Researcher: The target is a protease complex subunit PrcB family protein from Actinomycetota, possibly just one domain of it.

Target sequence: MLTLLIAGRLVYTQVWGMGSERPIDWQDVTHRMGTIEFTRRVQGVYHSRASFERLVEATMPGRAPKPPPHDWAHDQIVVIALGPRSSTGYSLRILSVVERRRGIYVDAREKTPSLGESVTARVTYVYRLLSMPGKAKPVYVKLQGR

Starting minibinder sequence: GFALVELTDAQKETLLEGGVDDEANKKTMLALAAAASPEIVSTDPDDYFYYLLNDVDDGKTTPRLFVEDKADAQ

Computed backbone of the complex, before any changes:
Amino acid sequence: MLTLLIAGRLVYTQVWGMGSERPIDWQDVTHRMGTIEFTRRVQGVYHSRASFERLVEATMPGRAPKPPPHDWAHDQIVVIALGPRSSTGYSLRILSVVERRRGIYVDAREKTPSLGESVTARVTYVYRLLSMPGKAKPVYVKLQGR
Amino acid sequence: GFALVELTDAQKETLLEGGVDDEANKKTMLALAAAASPEIVSTDPDDYFYYLLNDVDDGKTTPRLFVEDKADAQ
């Protein structure tokens, strides 16, 4: 009796468990260049070196860090920037990056300092640069927290 | 149901300021989505996921709001 139920569940799961969600080969590439001092919030996807360099130069005129080599023929960069914060203790976590039928979905969350956490009072710039394959699909970003 | 809405720069800036978890922003995003798509039928903001992004291609920036029914995201 138990064996029959286990076998039935395995067959049922194999037939039924087909989802529309797929993993995507993404990387956090934030560390590959010097600090970008985003003075405003940014949530954007960039499909070319020229468009990405234009963002960084506009952000830091005359002092933009040089982007490293990146395969713009096959990959895109998603920028998620929170703008300036008044202390340390803020971070941006990438919870998931998945491909679905309608697009690539990025779930991210801002962490604010905990009560009692020791922080240094200085301007900080919290952001992530995510590299992922370029698809004929839009990219959607959900940023939670403040 | 779902909706994809091209935002003005002002709308995107306002929504980014409070974020997608802000209750006033959820009401605004749902209102924009309902105006753009007849598939948005529920008036409960908690029935939806909300996504914001600038899509930058060849120097053209398209600010977008995507609203998706939680039931449809399964």

Modeller: All structures and changes in binding discussed here are computational predictions, not laboratory measurements.

Researcher: The first candidate is Asp69→Ser, in the binder's third strand. The starting design has no reliable placement on the target, so Asp69 has no known partner. What happens?

Modeller: The swap is computed to be unfavorable. The placement stays uncertain, so no contact explains it. The starting design remains the reference, meaning the best so far.

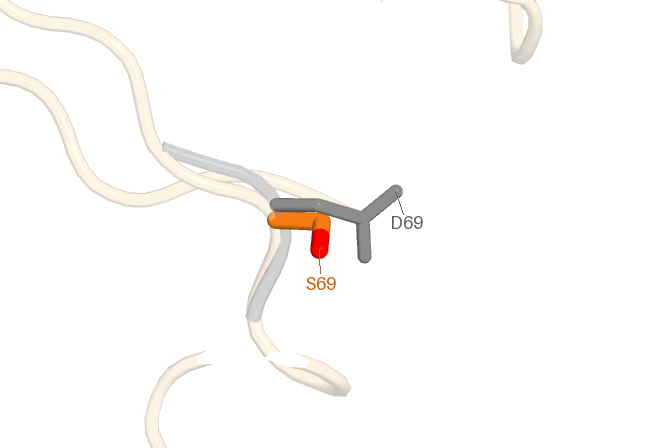
Binder swap Asp69→Ser, with the old side chain gray and the new one orange; target residues, blue in these close-ups, are too distant to appear here. Only one of the repeated predictions is pictured each time, with dashes for its possible hydrogen bonds; the text follows the consensus of the predictions, so the two can differ.

Researcher: What about Glu17→Tyr in the binder's first helix with Tyr51→Phe in its second strand? Neither has a known partner.

Modeller: The pair ranks lower. With still no trustworthy pose, I can't separate the lost charge from the lost hydroxyl.

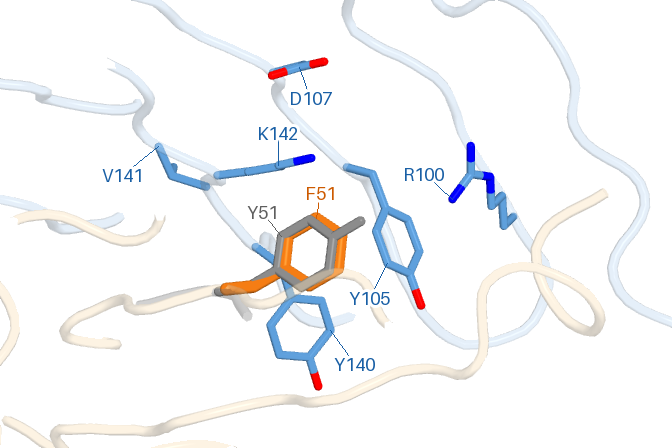
Binder swap Tyr51→Phe, with target residues including Tyr105, Tyr140, Val141 and Lys142.

Researcher: And Phe66→Lys, in the third strand, where the contacts are equally uncertain?

Modeller: The calculation disfavors it. A flexible, charged chain replaces an aromatic ring, but the binder's position remains too doubtful to give a reason.

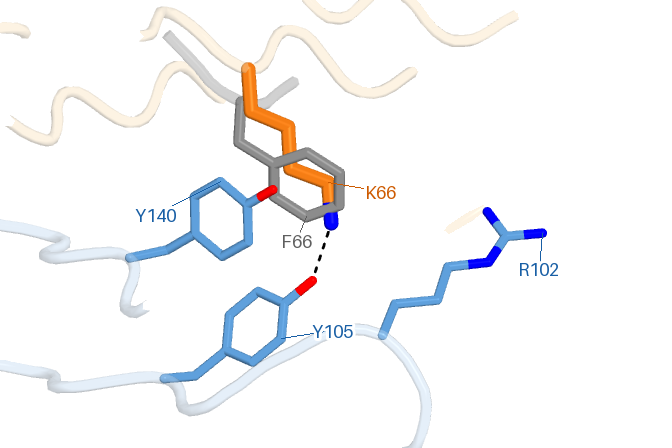
Binder swap Phe66→Lys, with target Arg102, Tyr105 and Tyr140.

Researcher: Next come Lys12→Tyr and Glu17→Arg, both in the first helix and without established contacts.

Modeller: This candidate ranks far higher and becomes the reference. The binder now has a defined pose, with Tyr12 hydrogen-bonding to the backbone of target Gln43 and Arg17 grazing target Arg41. Tyr12 may help seat the helix, though this pair alone can't tell us which swap matters.

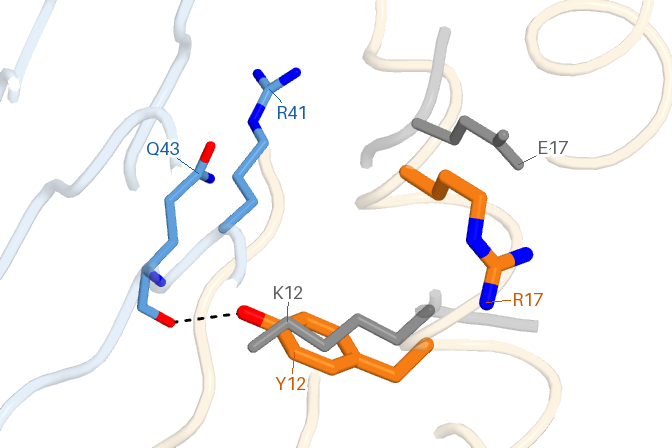
Binder swaps Lys12→Tyr and Glu17→Arg, with target Arg41 and Gln43.

Researcher: Suppose Arg17→Glu restores the original residue, replacing the arginine that grazes target Arg41.

Modeller: That is computed to be favorable, and it carries forward. Glu17 also only skims Arg41, and binder Leu16 loses a backbone hydrogen bond to that residue. An acid plausibly suits this positive neighborhood better. Tyr12 is now the only difference from the start, so it accounts for the earlier gain.

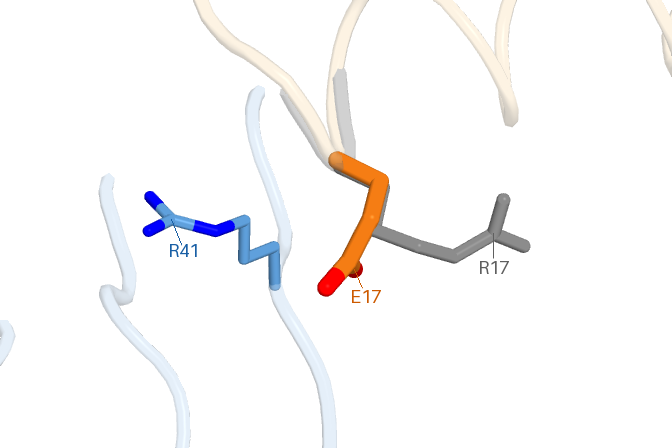
Binder swap Arg17→Glu, with target Arg41.

Researcher: In a binder loop, Val20 just reaches target Lys142 and Leu143. How does Val20→Ile fare?

Modeller: The calculation favors it, so Ile20 joins the reference. It rests against both residues and target Gln144 too. The extra methylene probably fills a gap that valine leaves open.

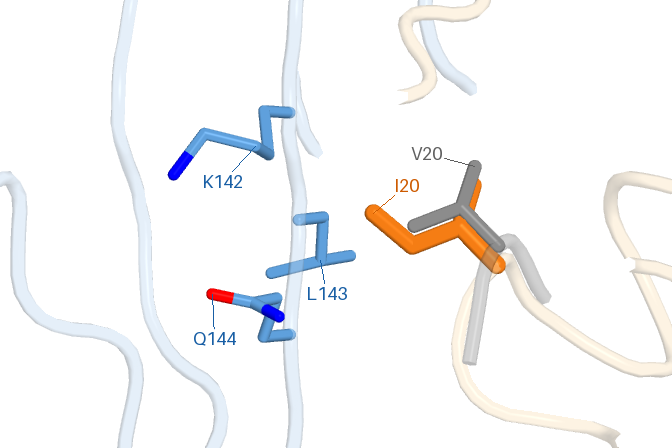
Binder swap Val20→Ile, with target Lys142, Leu143 and Gln144.

Researcher: Then there's Leu52→Glu in the second strand. The leucine's backbone hydrogen-bonds to target Gln43 and to the backbone of target Val141.

Modeller: It is strongly disfavored, and the binder no longer has a dependable pose. Glutamate could make the same backbone bonds, so I suspect its charge or weaker preference for strands unsettles this segment.

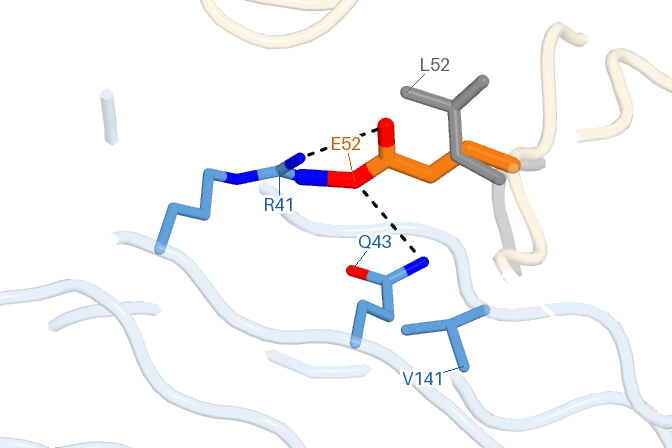
Binder swap Leu52→Glu, with target Arg41, Gln43 and Val141.

Researcher: What does Glu17→Gln do, given the glutamate's faint contact with target Arg41?

Modeller: It ranks lower. Gln17 lies against target Arg40 and Arg41 and hydrogen-bonds to the latter's backbone. Elsewhere, though, binder Asp21 loses its hydrogen bond to target Gln144, and binder Glu68 parts from target Tyr105. The local gains apparently don't repay those losses and the missing charge.

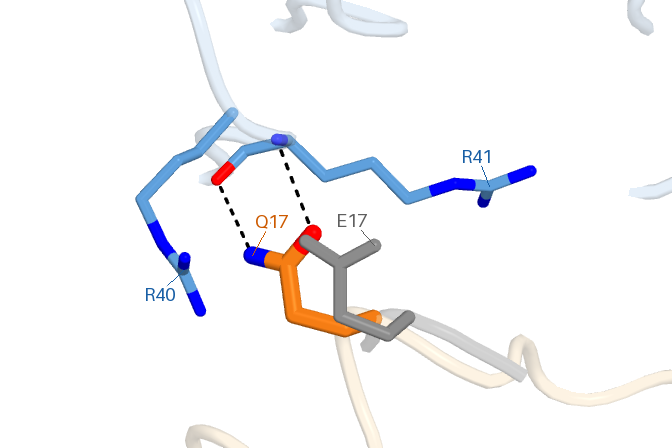
Binder swap Glu17→Gln, with target Arg40 and Arg41.

Researcher: The binder's last residue brushes target Ser20, Glu21 and Arg100. What about Gln74→Glu?

Modeller: The ranking is essentially unchanged, and Gln74 stays. Glu74 keeps only a light touch on Ser20, suggesting this tail contributes little.

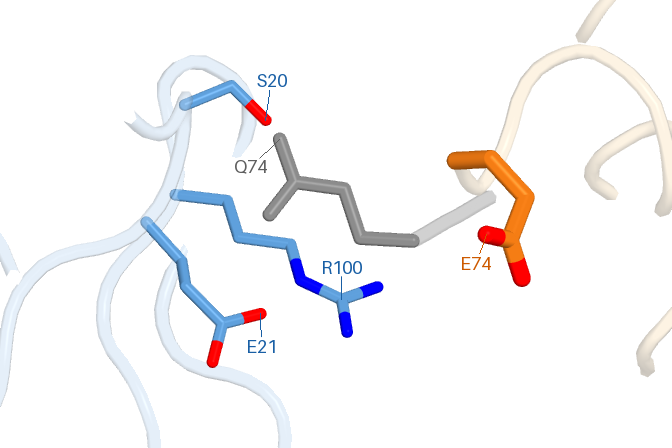
Binder swap Gln74→Glu, with target Ser20, Glu21 and Arg100.

Researcher: Now take Phe2→Trp, Leu52→Tyr and Gln74→Arg together. Phe2, in the first strand, leans on target Arg102, while Leu52 and Gln74 have the contacts just described.

Modeller: The combination is computed to be very unfavorable, and the pose becomes unreliable. Position 52 is a suspect, since replacing its leucine alone also lost the pose, but any of these swaps could contribute.

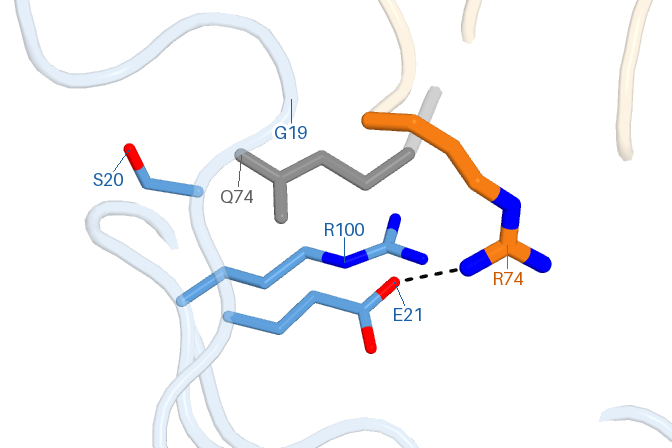
Binder swap Gln74→Arg, with target Gly19, Ser20, Glu21 and Arg100.

Researcher: And Phe2→Tyr alone, at that contact with target Arg102?

Modeller: The calculation is about neutral, so Phe2 remains. Tyrosine meets the same arginine, and its hydroxyl seems to add nothing.

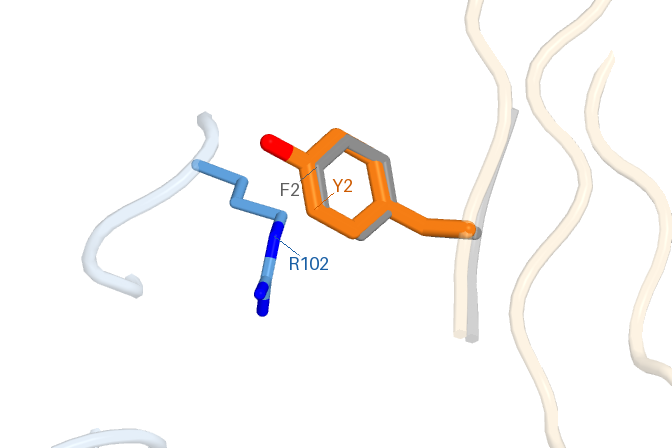
Binder swap Phe2→Tyr, with target Arg102.

Researcher: Consider Tyr51→Leu with Leu53→Trp, in the second strand. Tyr51 nestles among target Tyr105, Tyr140, Val141 and Lys142. Leu53 covers target Gly44, Val45, Val139 and Val141.

Modeller: That candidate ranks much lower and has no credible pose. Leucine may be a poor substitute for a ring among those target tyrosines, or tryptophan may crowd its site in this setting. The pair doesn't distinguish them.

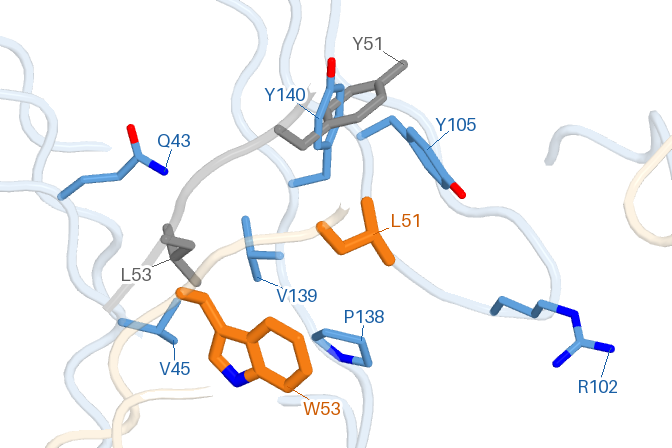
Binder swaps Tyr51→Leu and Leu53→Trp, with target residues including Val45, Tyr105, Val139 and Tyr140.

Researcher: In the first helix, Leu16 sits against target Arg41 and Gln43. What comes of Leu16→Lys?

Modeller: The calculation disfavors it heavily. Lys16 touches Arg41 and forms hydrogen bonds with it, but leaves Gln43 and brings a positive charge close to target Arg40. Binder Glu68 also loses hold of target Tyr105. Charge repulsion is a likely part of the cost.

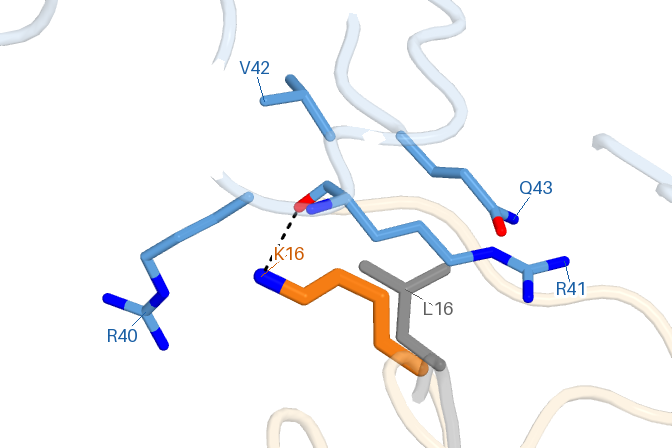
Binder swap Leu16→Lys, with target Arg40, Arg41, Val42 and Gln43.

Researcher: How about Leu16→Ile, at that same site, with Asp55→Glu in the second strand? Asp55 contacts target Val45 and hydrogen-bonds to target His47.

Modeller: Together they are computed to be unfavorable. Glu55 preserves both interactions, whereas Ile16 keeps Gln43 but misses Arg41, and binder Leu4 comes away from target Tyr140. That hints that leucine's shape matters, although neither swap is isolated.

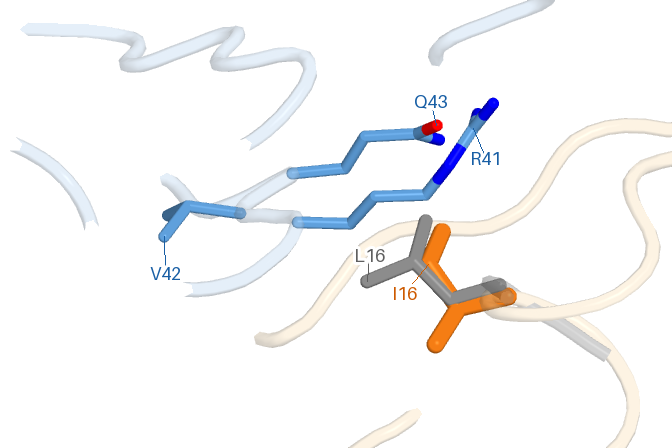
Binder swap Leu16→Ile, with target Arg41, Val42 and Gln43.

Researcher: Next are Phe2→Ile and Asp58→Glu. Phe2 meets target Arg102, and Asp58, in a loop, lightly touches target Ser48, Ser51 and Arg54.

Modeller: This pair ranks lower. Ile2 still contacts Arg102, Glu58 only skims Ser48, and binder Glu68 again separates from target Tyr105. Either losing the ring beside the arginine or lengthening the acid could be responsible.

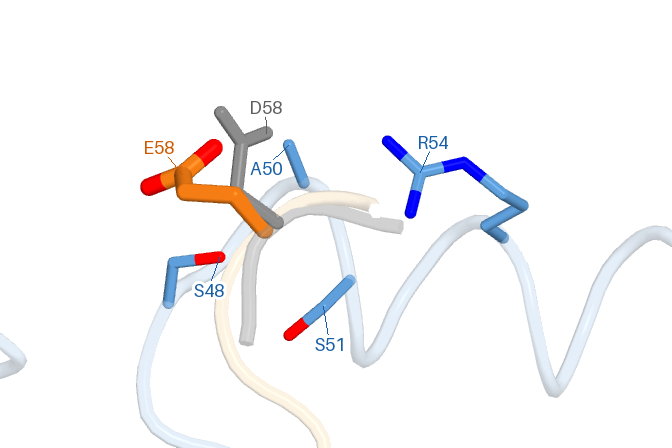
Binder swap Asp58→Glu, with target Ser48, Ala50, Ser51 and Arg54.

Researcher: What about Tyr12→Phe, Leu53→Trp and Asn54→Gln? Tyr12 hydrogen-bonds to the backbone of target Gln43, Leu53 covers the target's glycine and valine patch, and Asn54 pairs backbone to backbone with target Gln43 and Val45.

Modeller: The calculation favors the set, and all of it enters the reference. Phe12 gives up the hydrogen bond and only grazes Gln43, so that bond appears dispensable here. Trp53 spreads over target Val45, Val139, Tyr140 and Val141 and hydrogen-bonds to the backbone of Val139. Gln54 keeps the strand pairing.

The gain comes despite binder Leu4 leaving target Tyr140, binder Phe49 leaving target Lys142, and binder Asp21 losing its bond to target Gln144. Tryptophan's broad ring and hydrogen-bond donor may suit this patch, but no swap earns sole credit. Its success here does cast more suspicion on Tyr51→Leu in the earlier pair.

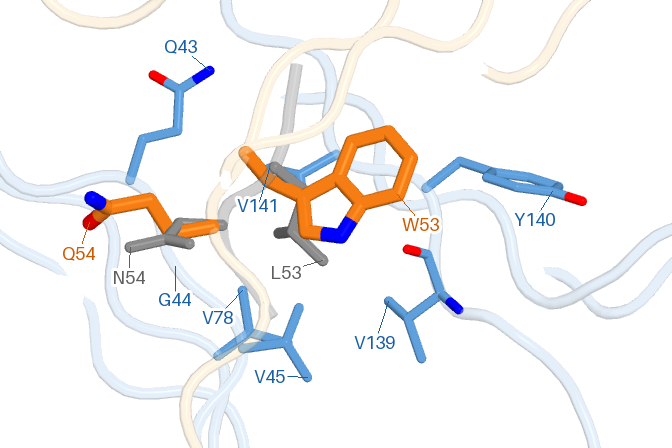
Binder swaps Leu53→Trp and Asn54→Gln, with target residues including Gln43, Val45, Val139, Tyr140 and Val141.

Researcher: Now Glu13→Lys, Glu17→Asp and Asp55→Asn. Glu13, in the first helix, has no consistent target partner. Glu17 now hydrogen-bonds through its backbone to target Arg146, and Asp55 bonds to target His47.

Modeller: The candidate ranks about level, so the reference stands. Lys13 finds no steady partner either, and Asp17 retains both the charge and the backbone bond. Asn55 merely brushes target Val45 and His47. The lost hydrogen bond may matter little, unless the other swaps compensate.

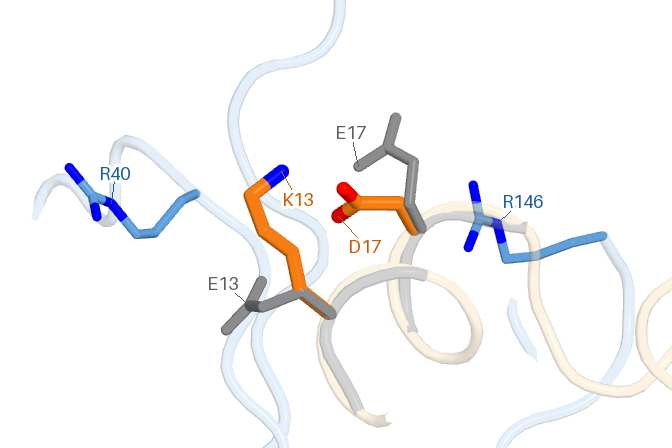
Binder swaps Glu13→Lys and Glu17→Asp, with target Arg40 and Arg146.

Researcher: And Leu16→Trp with Gln54→Asn? Leu16 lies against target Arg41 and Gln43, with a backbone bond to target Arg146. Gln54 pairs with the target strand at Gln43 and Val45.

Modeller: These are computed to be markedly unfavorable. Trp16 contacts target Arg41, Val42 and Gln43 but loses the Arg146 bond, while Asn54 maintains the pairing. The bulky ring may shift the helix, though giving up Gln54 could also cost something.

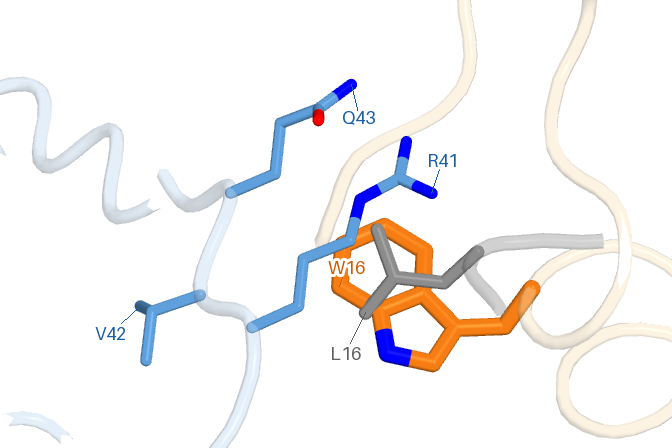
Binder swap Leu16→Trp, with target Arg41, Val42 and Gln43.

Researcher: Which design comes out best overall?

Modeller: The one carrying Lys12→Phe, Val20→Ile, Leu53→Trp and Asn54→Gln relative to the start. It ranks far higher than the starting design, and its interface is confidently predicted.

Final sequence: GFALVELTDAQFETLLEGGIDDEANKKTMLALAAAASPEIVSTDPDDYFYYLWQDVDDGKTTPRLFVEDKADAQ

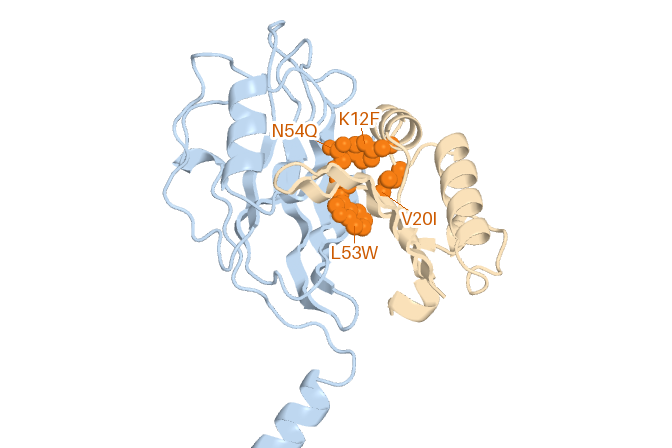
The whole final complex, with the target pale blue, the binder pale orange and side chains that differ from the start shown as orange spheres.

Researcher: So what does this target want from a binder?

Modeller: The predictions favor a binder strand that pairs with the target's backbone, through binder Leu52 at target Val141 and binder Gln54 and Val56 along target Gln43, Val45 and His47. On that strand, the best design puts Tyr51 among the target's tyrosines and Trp53 over its valines. Every candidate replacing Tyr51 or Leu52 ranks lower, though only Leu52→Glu is isolated.

In the binder's helix, they favor an aromatic residue over lysine at 12, leucine at 16 and an acid at 17, near the target's arginines. Isoleucine is preferred to valine at binder position 20, against target Lys142 and Leu143.

Around the edges, phenylalanine or tyrosine at binder position 2 suits target Arg102. Binder Phe66 lies against target Tyr105 and Tyr140, while binder Glu68 bonds to Tyr105 and forms a salt bridge with Arg102. Binder Asp55, Asp57 and Asp58 offer hydrogen bonds to target His47 and Ser48, though their individual value is unproven.

The calculations argue against positive charge at binder positions 16, 17 and 66, an acid at 52, and probably extra bulk at 16. They also suggest protecting binder Glu68's contact with target Tyr105, whose loss repeatedly accompanies a lower ranking, even when a swap gains hydrogen bonds of its own.